Designing a minibinder against the archaeal protein Alba

How do you cover a greasy surface while satisfying the polar groups around it? That is the problem at this site on Alba, an archaeal DNA/RNA-binding protein. Its helices display phenylalanine, methionine and valine beside asparagine and arginine, and the neighbouring loops add more polar and charged groups.

The target sequence: MQETKKNTENRVRKPMDENVIYVGIKPFTNYVMALITMIARKKKEIKVIARGKFISKAVDIVEVAKNRFSSEENRIEIINIKTDSEKFIQRGENGREREITVSVIEITVKKKNE

The starting binder, 77 residues long: SREEELRRILRPFVDLAREKGLDPREALREAIADAAGDPVAFDEEDEDEEEAWVAAFEELFGEEGRDVLREALRELQ

A model of the two together, with the target as the first chain:
């Protein structure tokens, strides 16, 4: 969608992508387990994605995983951080609609090859 | 070894769960079930519930993890 946009607009399966974690209301420990499990089982990059109030939670999850669950054999590293904005419609008082913009973060991590 | 790696994961996880005000046993159970993506491996109403999610943990971390997990669970009473 970003760089090779022409054939990527059918990313409707992104929420079901095995290499992506969407941070929300689940317990913090669930997200940490998911991340370390993906790192241990996969050779691919993992993306941790969050919106609005969950952005700080996503950063915390990644930092906890990196600092408390890394080892010399399974060193977790952040290789990219990308921010974006998304718009959605919020219904206000009297049924009037307005657009609201929320911030988005995408943190890319992988297992270091060493 | 796989066993050492699993102990390295379980101890910090238990500590983290306690820091977040969660019961470590329940937090571990929920996190394993969520990560495995298939809750058919455990039933919260059954006394053999521990065996079901131990199997889910084994699926995630291999056979060596089973004994390590059971030892950790006994200590988390």
């Amino acid at each position: 969608m970003q760089e090779t946009k022409k054939n990527t607009e059918n990313r409707v399966r992104k929420p079901m992508d095995e290499n992506v974690i969407y941070v929300g209301i689940k317990p913090f420990t669930n997200y940490v387990m998911a991340l370390i499990t993906m790192i241990a089982r996969k050779k691919k990059e993992i993306k941790v994605i969050a919106r609005g109030k969950f952005i700080s939670k996503a950063v915390d999850i990644v930092e906890v995983a990196k600092n408390r669950f890394s080892s010399e054999e399974n060193r977790i590293e952040i290789i990219n951080i990308k921010t974006d904005s998304e718009k959605f419609i919020q219904r206000g008082e009297n049924g009037r609609e307005r657009e609201i913009t929320v911030s988005v973060i995408e943190i890319t991590v992988k297992k270091k090859n060493e | 070894s796989r066993e050492e790696e699993l102990r390295r994961i379980l101890r910090p996880f238990v500590d983290l769960a306690r820091e977040k005000g969660l019961d470590p046993r329940e937090a571990l159970r929920e996190a394993i079930a969520d990560a495995a993506g298939d809750p058919v491996a455990f039933d919260e109403e059954d006394e053999d519930e521990e065996e079901a999610w131990v199997a889910a943990f084994e699926e995630l971390f291999g056979e060596e993890g089973r004994d390590v997990l059971r030892e950790a669970l006994r200590e988390l009473q």

Each round makes replacements in the template, meaning the best design so far. All structures and outcomes here are computed, not measured, and real binding may differ.

Round 1. The binder's Ile9 rests against Alba's Ile36 and Phe69, and its Leu16 against Alba's Phe28, Thr29, Val32 and Val64. What do alanine in place of Ile9 and phenylalanine in place of Leu16 do to affinity? Result: they lower predicted affinity sharply. No reliable bound arrangement emerges. Alanine may leave a gap, or phenylalanine may crowd its neighbours.

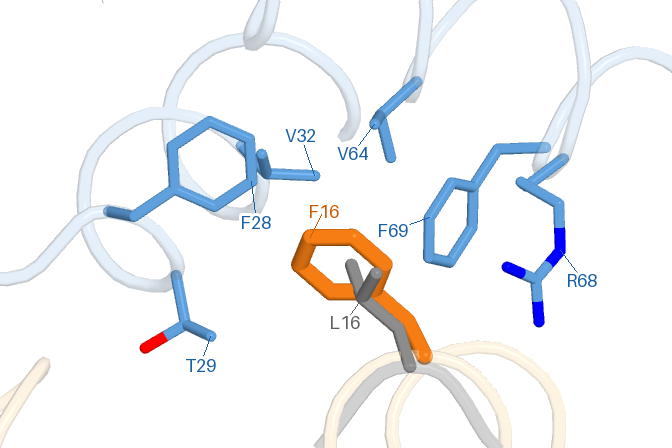
Phenylalanine in place of Leu16, with the old side chain gray, the new one orange, and Alba's Phe28, Thr29, Val32, Val64, Arg68 and Phe69 blue. In every panel, a dashed line is a polar contact in that particular model; only those that persist from model to model count as bonds in the text.

Round 2. The binder's Ala17 grazes Alba's Thr29, and Glu19 forms a salt bridge with Alba's Arg68. Is a variant with isoleucine in place of Ala17 and asparagine in place of Glu19 a stronger binder? Result: no, it is predicted to be much weaker. Its placement becomes uncertain, perhaps through lost charge pairing or added bulk.

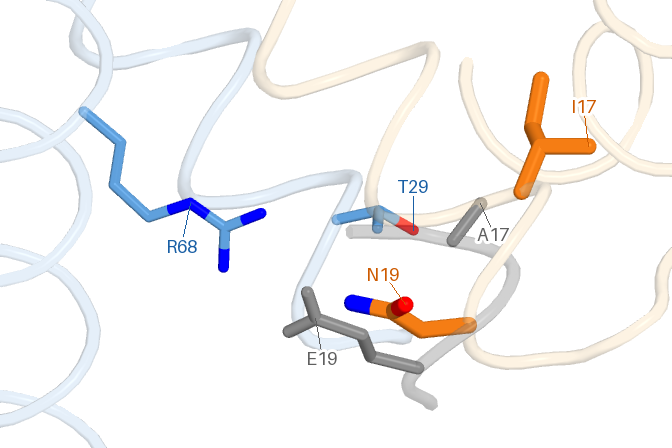
Asparagine in place of Glu19 and isoleucine in place of Ala17, overlaid on the earlier pose near Alba's Thr29 and Arg68.

Round 3. The binder's Phe13 lies against Alba's Thr29, Met33 and Phe69, while Glu30 brushes Alba's Pro27 and Asn30. Do valine in place of Phe13 and threonine in place of Glu30 make the binder stickier? Result: no, far less sticky in the prediction. No convincing complex forms, possibly because valine cannot span the surface the ring covers.

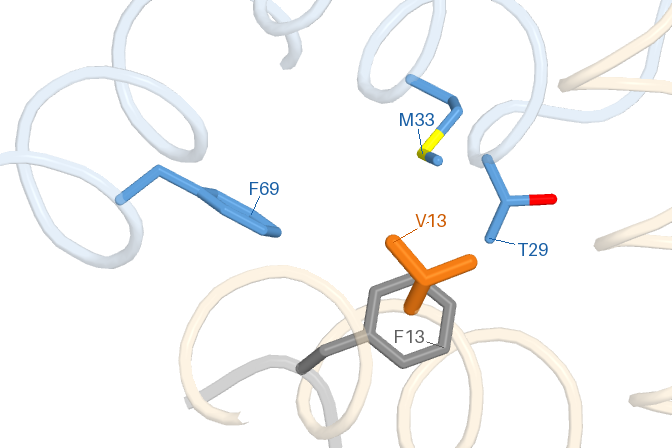
Valine in place of Phe13, beside Alba's Thr29, Met33 and Phe69.

Round 4. Pro12, in the binder's first helix, touches Alba's Phe69, and Glu30, in its second, skims Alba's Pro27 and Asn30. What do asparagine in place of Pro12 and serine in place of Glu30 do to affinity? Result: they raise predicted affinity greatly, and this becomes the template. Asn12 keeps the Phe69 contact and hydrogen-bonds to the backbone of Alba's Arg68, while Ser30 hydrogen-bonds to Alba's Asn30. The binder's Glu5 and Leu60 also settle against Alba's Ser71 and Thr37, respectively. Either new bond could help, as could removing a proline from a helix.

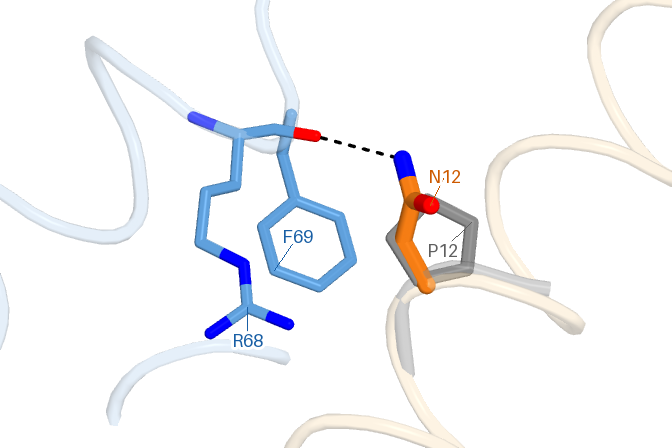
Asparagine in place of Pro12, beside Alba's Arg68 and Phe69.

Round 5. The binder's Glu3, in the first helix, and Glu44, in a loop, make no lasting contact with Alba. Do glutamine in place of Glu3 and proline in place of Glu44 give a stronger binder? Result: no, modelled binding is about equivalent, and the template stays. Neither new residue engages Alba, which probably explains the indifference.

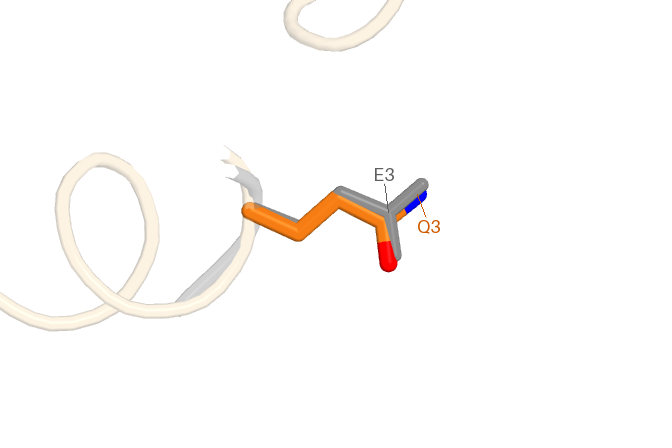
Glutamine in place of Glu3, with the old binder overlaid on the new pose and no Alba residue nearby.

Round 6. The binder's Phe13 meets Alba's Thr29, Met33 and Phe69. Its Ala31 nestles against Alba's Asn30 and Met33, with a backbone hydrogen bond to the former. Do tyrosine in place of Phe13 and valine in place of Ala31 make it stickier? Result: no, it is expected to be much less sticky. The binder cannot be placed reliably. Both side chains grow, so crowding at either is plausible.

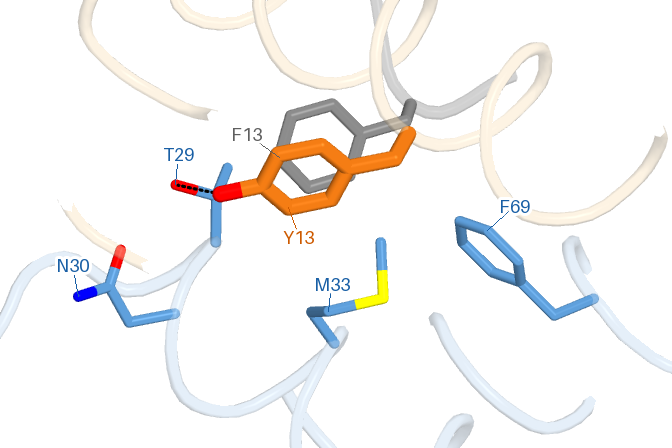
Tyrosine in place of Phe13, beside Alba's Thr29, Asn30, Met33 and Phe69.

Round 7. The binder's Glu5 hydrogen-bonds to Alba's Ser71 and Asn74, near the like-charged Glu73, and its Asp34 forms a salt bridge with Alba's Lys26. What do glutamine in place of Glu5 and glutamate in place of Asp34 do to affinity? Result: they lower computed affinity. Gln5 now bonds to Alba's Glu73 instead, while Glu34 keeps the bridge and adds a hydrogen bond to Alba's Asn30. Losing Glu5's bonds may outweigh the relief from repulsion, or the longer Glu34 may cost more to hold still.

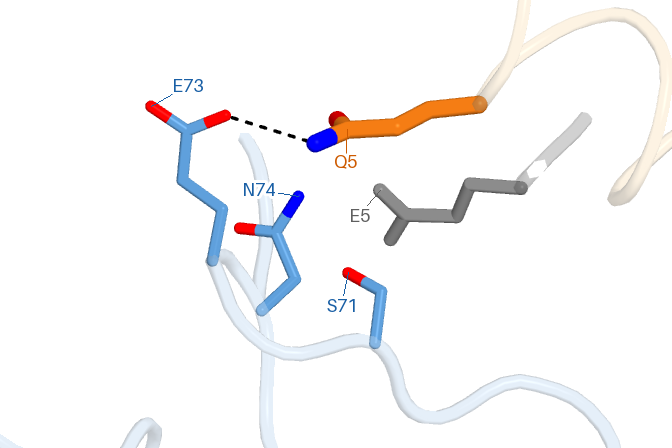
Glutamine in place of Glu5, beside Alba's Ser71, Glu73 and Asn74.

Round 8. The binder's Leu16 sits among Alba's Phe28, Thr29, Val32, Val64 and Phe69, and its Leu28 just reaches Alba's Met33. Is a variant with methionine in place of Leu16 and aspartate in place of Leu28 stronger? Result: no, predicted binding is far weaker. No dependable pose appears. Methionine may fit less snugly, or aspartate may destabilize the binder's second helix.

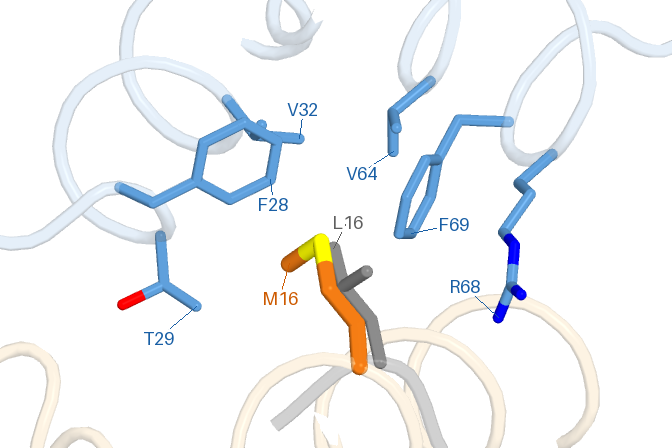
Methionine in place of Leu16, among Alba's Phe28, Thr29, Val32, Val64, Arg68 and Phe69.

Round 9. Neither Pro39, in a binder loop, nor Ala72, in the fourth helix, consistently touches Alba. Do valine in place of Pro39 and lysine in place of Ala72 make the binder stickier? Result: yes, stickier as modelled, and this becomes the template. Both positions stay off the interface, and the binder's Phe61 loses touch with Alba's Met33. The contacts do not explain the gain.

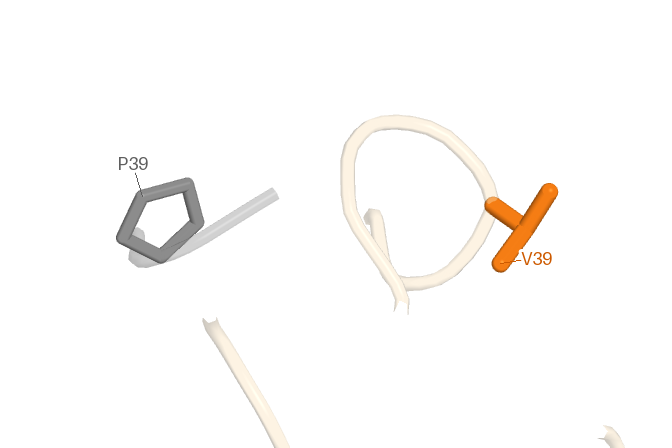
Valine in place of Pro39, with the old binder overlaid on the new pose and no Alba residue nearby.

Round 10. The binder's Glu26, in the second helix, and Asp48, in a loop, have no regular partner on Alba. What do aspartate in place of Glu26 and serine in place of Asp48 do to affinity? Result: they leave predicted affinity about unchanged and are not kept. Neither finds a partner, though the binder's Phe61 gains contact with Alba's Met33 and Ile36.

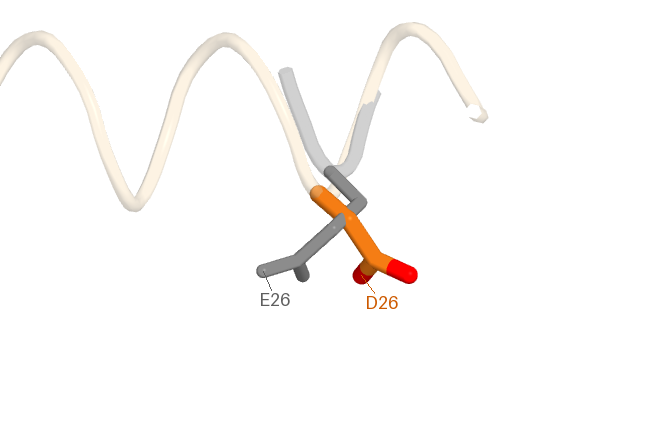
Aspartate in place of Glu26, with no Alba residue close enough to draw.

Round 11. The binder's Ile32 lightly touches Alba's Met33, while Ala56, in the third helix, has no persistent contact. Do leucine in place of Ile32 and arginine in place of Ala56 give a stronger binder? Result: no, a weaker one by prediction. Leu32 sits more fully against Met33 and Arg56 does not engage Alba, so the contacts leave the loss unexplained.

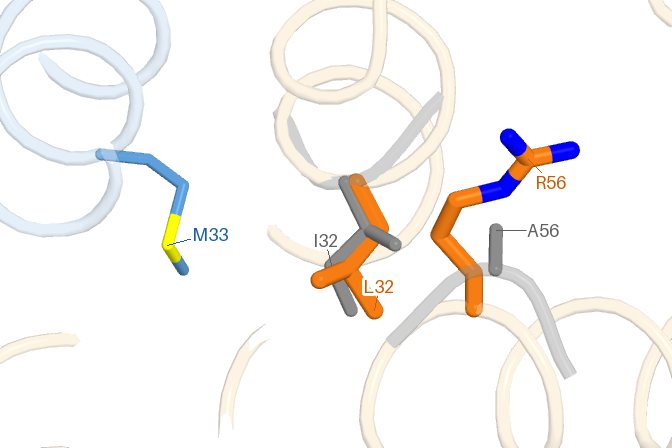
Leucine in place of Ile32 and arginine in place of Ala56, with Alba's Met33.

Round 12. The binder's Glu19 pairs with Alba's Arg68, and its Leu28 grazes Alba's Met33. Do aspartate in place of Glu19 and alanine in place of Leu28 make it stickier? Result: no, it is computed to be less sticky. The salt bridge survives, but Ala28 loses touch with Alba, and the binder's Arg8 drops its hydrogen bond to the backbone of Alba's Ser70. The shorter acid may shift the helix, or Leu28 may support the binder's fold.

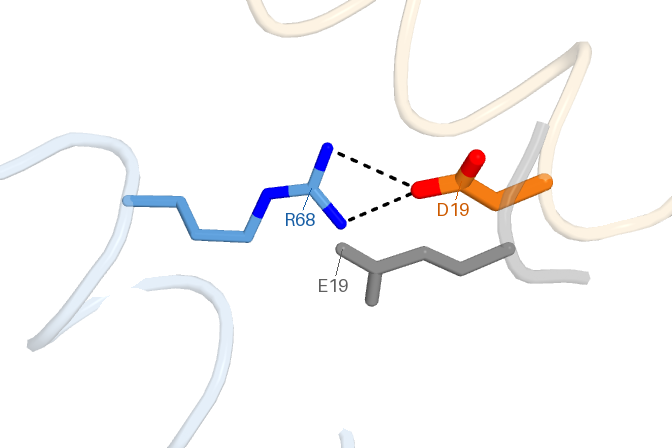
Aspartate in place of Glu19, beside Alba's Arg68.

Round 13. The binder's Phe13 spans Alba's Thr29, Met33 and Phe69, while Ala35 skims Alba's Met33, Ala34 and Thr37. What do valine in place of Phe13 and tyrosine in place of Ala35 do to affinity? Result: they lower expected affinity steeply. Tyr35 lies against Alba's Ala34, Thr37 and Arg41, but Val13 retains only Phe69. As in round 3, the missing ring is a likely cause, though tyrosine may contribute.

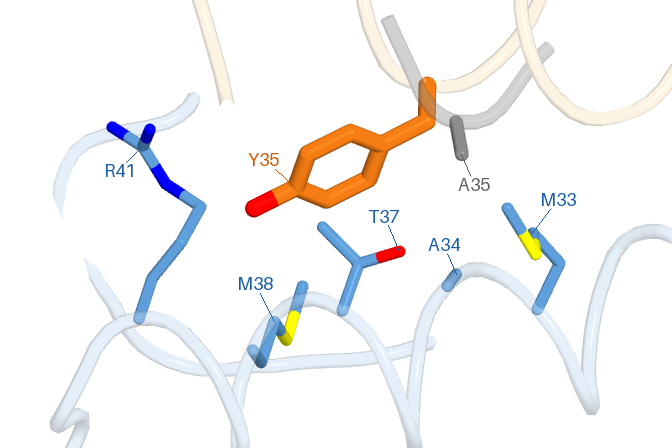
Tyrosine in place of Ala35, beside Alba's Met33, Ala34, Thr37, Met38 and Arg41.

Round 14. The binder's Phe13 covers Alba's Thr29, Met33 and Phe69, and its Ala17 brushes that same threonine. Is a variant with tyrosine in place of Phe13 and histidine in place of Ala17 stronger? Result: no, much weaker in the model. As in round 6, no trustworthy complex emerges. Burying tyrosine's hydroxyl may be costly, but both rounds also enlarge an alanine.

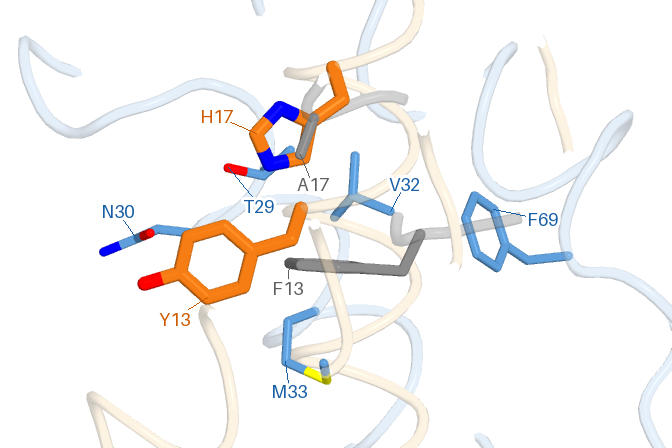
Tyrosine in place of Phe13 and histidine in place of Ala17, overlaid on the earlier pose near Alba's Thr29, Asn30, Val32, Met33 and Phe69.

Round 15. The binder's Leu16 contacts Alba's Phe28, Thr29, Val32, Val64 and Phe69, while its loop residue Glu45 has no lasting partner there. Do alanine in place of Leu16 and serine in place of Glu45 make it stickier? Result: no, it is predicted to be less sticky. Ala16 only grazes Alba's Thr29 and Arg68, Ser45 stays unengaged, and the binder's Leu60 leaves Alba's Arg41. Lost hydrophobic packing probably outweighs the gains, a salt bridge from Lys20 to Alba's Asp60 and a contact from Phe61 to Alba's Met33.

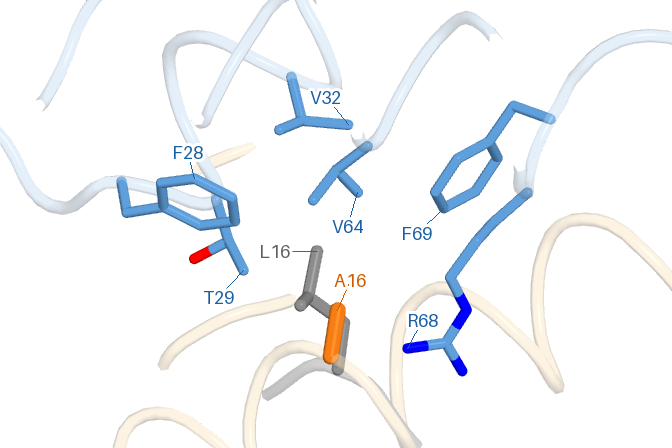
Alanine in place of Leu16, among Alba's Phe28, Thr29, Val32, Val64, Arg68 and Phe69.

Round 16. The binder's Phe13 touches Alba's Thr29, Met33 and Phe69, while its loop residue Phe42 is off the interface. What do threonine in place of Phe13 and histidine in place of Phe42 do to affinity? Result: they lower modelled affinity. Thr13 keeps only Thr29, His42 finds no partner, and the binder's Leu16 loses Alba's Phe69. New contacts from the binder's Arg8, Ile9 and Phe61 apparently cannot compensate.

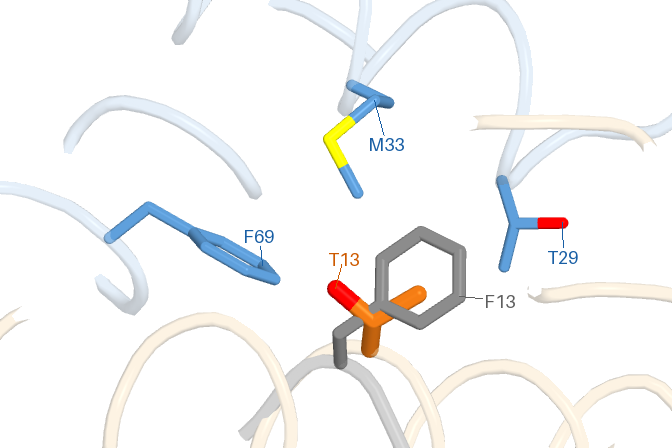
Threonine in place of Phe13, beside Alba's Thr29, Met33 and Phe69.

The best design is the template from round 9, carrying Asn12, Ser30, Val39 and Lys72. It has a confidently modelled interface and is predicted to bind far better than the start.

Its sequence: SREEELRRILRNFVDLAREKGLDPREALRSAIADAAGDVVAFDEEDEDEEEAWVAAFEELFGEEGRDVLREKLRELQ

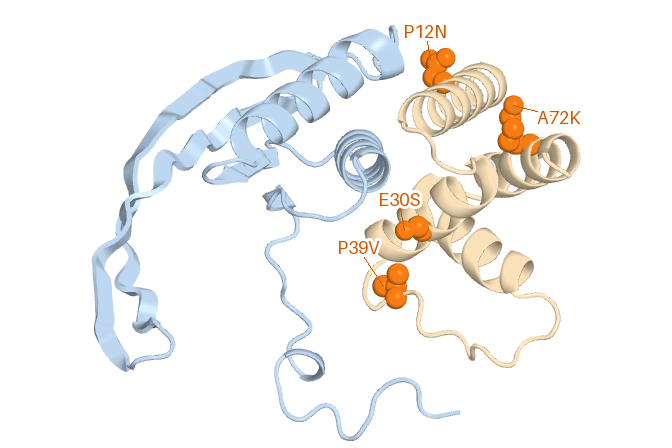
The final complex, with Alba pale blue, the binder pale orange and side chains that differ from the start as orange spheres.

So what does Alba want? Replacements come in pairs here, so preferences at single positions are inferences. The predictions favor a hydrophobic centre on the binder's first helix: phenylalanine at 13 across Alba's Thr29, Met33 and Phe69, leucine at 16 among Alba's Phe28, Val32 and Val64, and isoleucine at 9 against Phe69. The binder's small Ala31 fits against Alba's Asn30 and Met33, while its Leu60 and Phe61 cover the area around Alba's Thr37.

Around that centre, they favor matched polar groups: asparagine at 12 and arginine at 8 for Alba's backbone near Arg68, serine at 30 for Alba's Asn30, and glutamate at 5 for Alba's Ser71 and Asn74. Glutamate at 19 and aspartate at 34 pair with Alba's Arg68 and Lys26, respectively. The predictions argue against replacing the binder's Phe13 or Leu16 and, more tentatively, against enlarging its Ala17 or Ala31 or shortening its Glu19 or Leu28.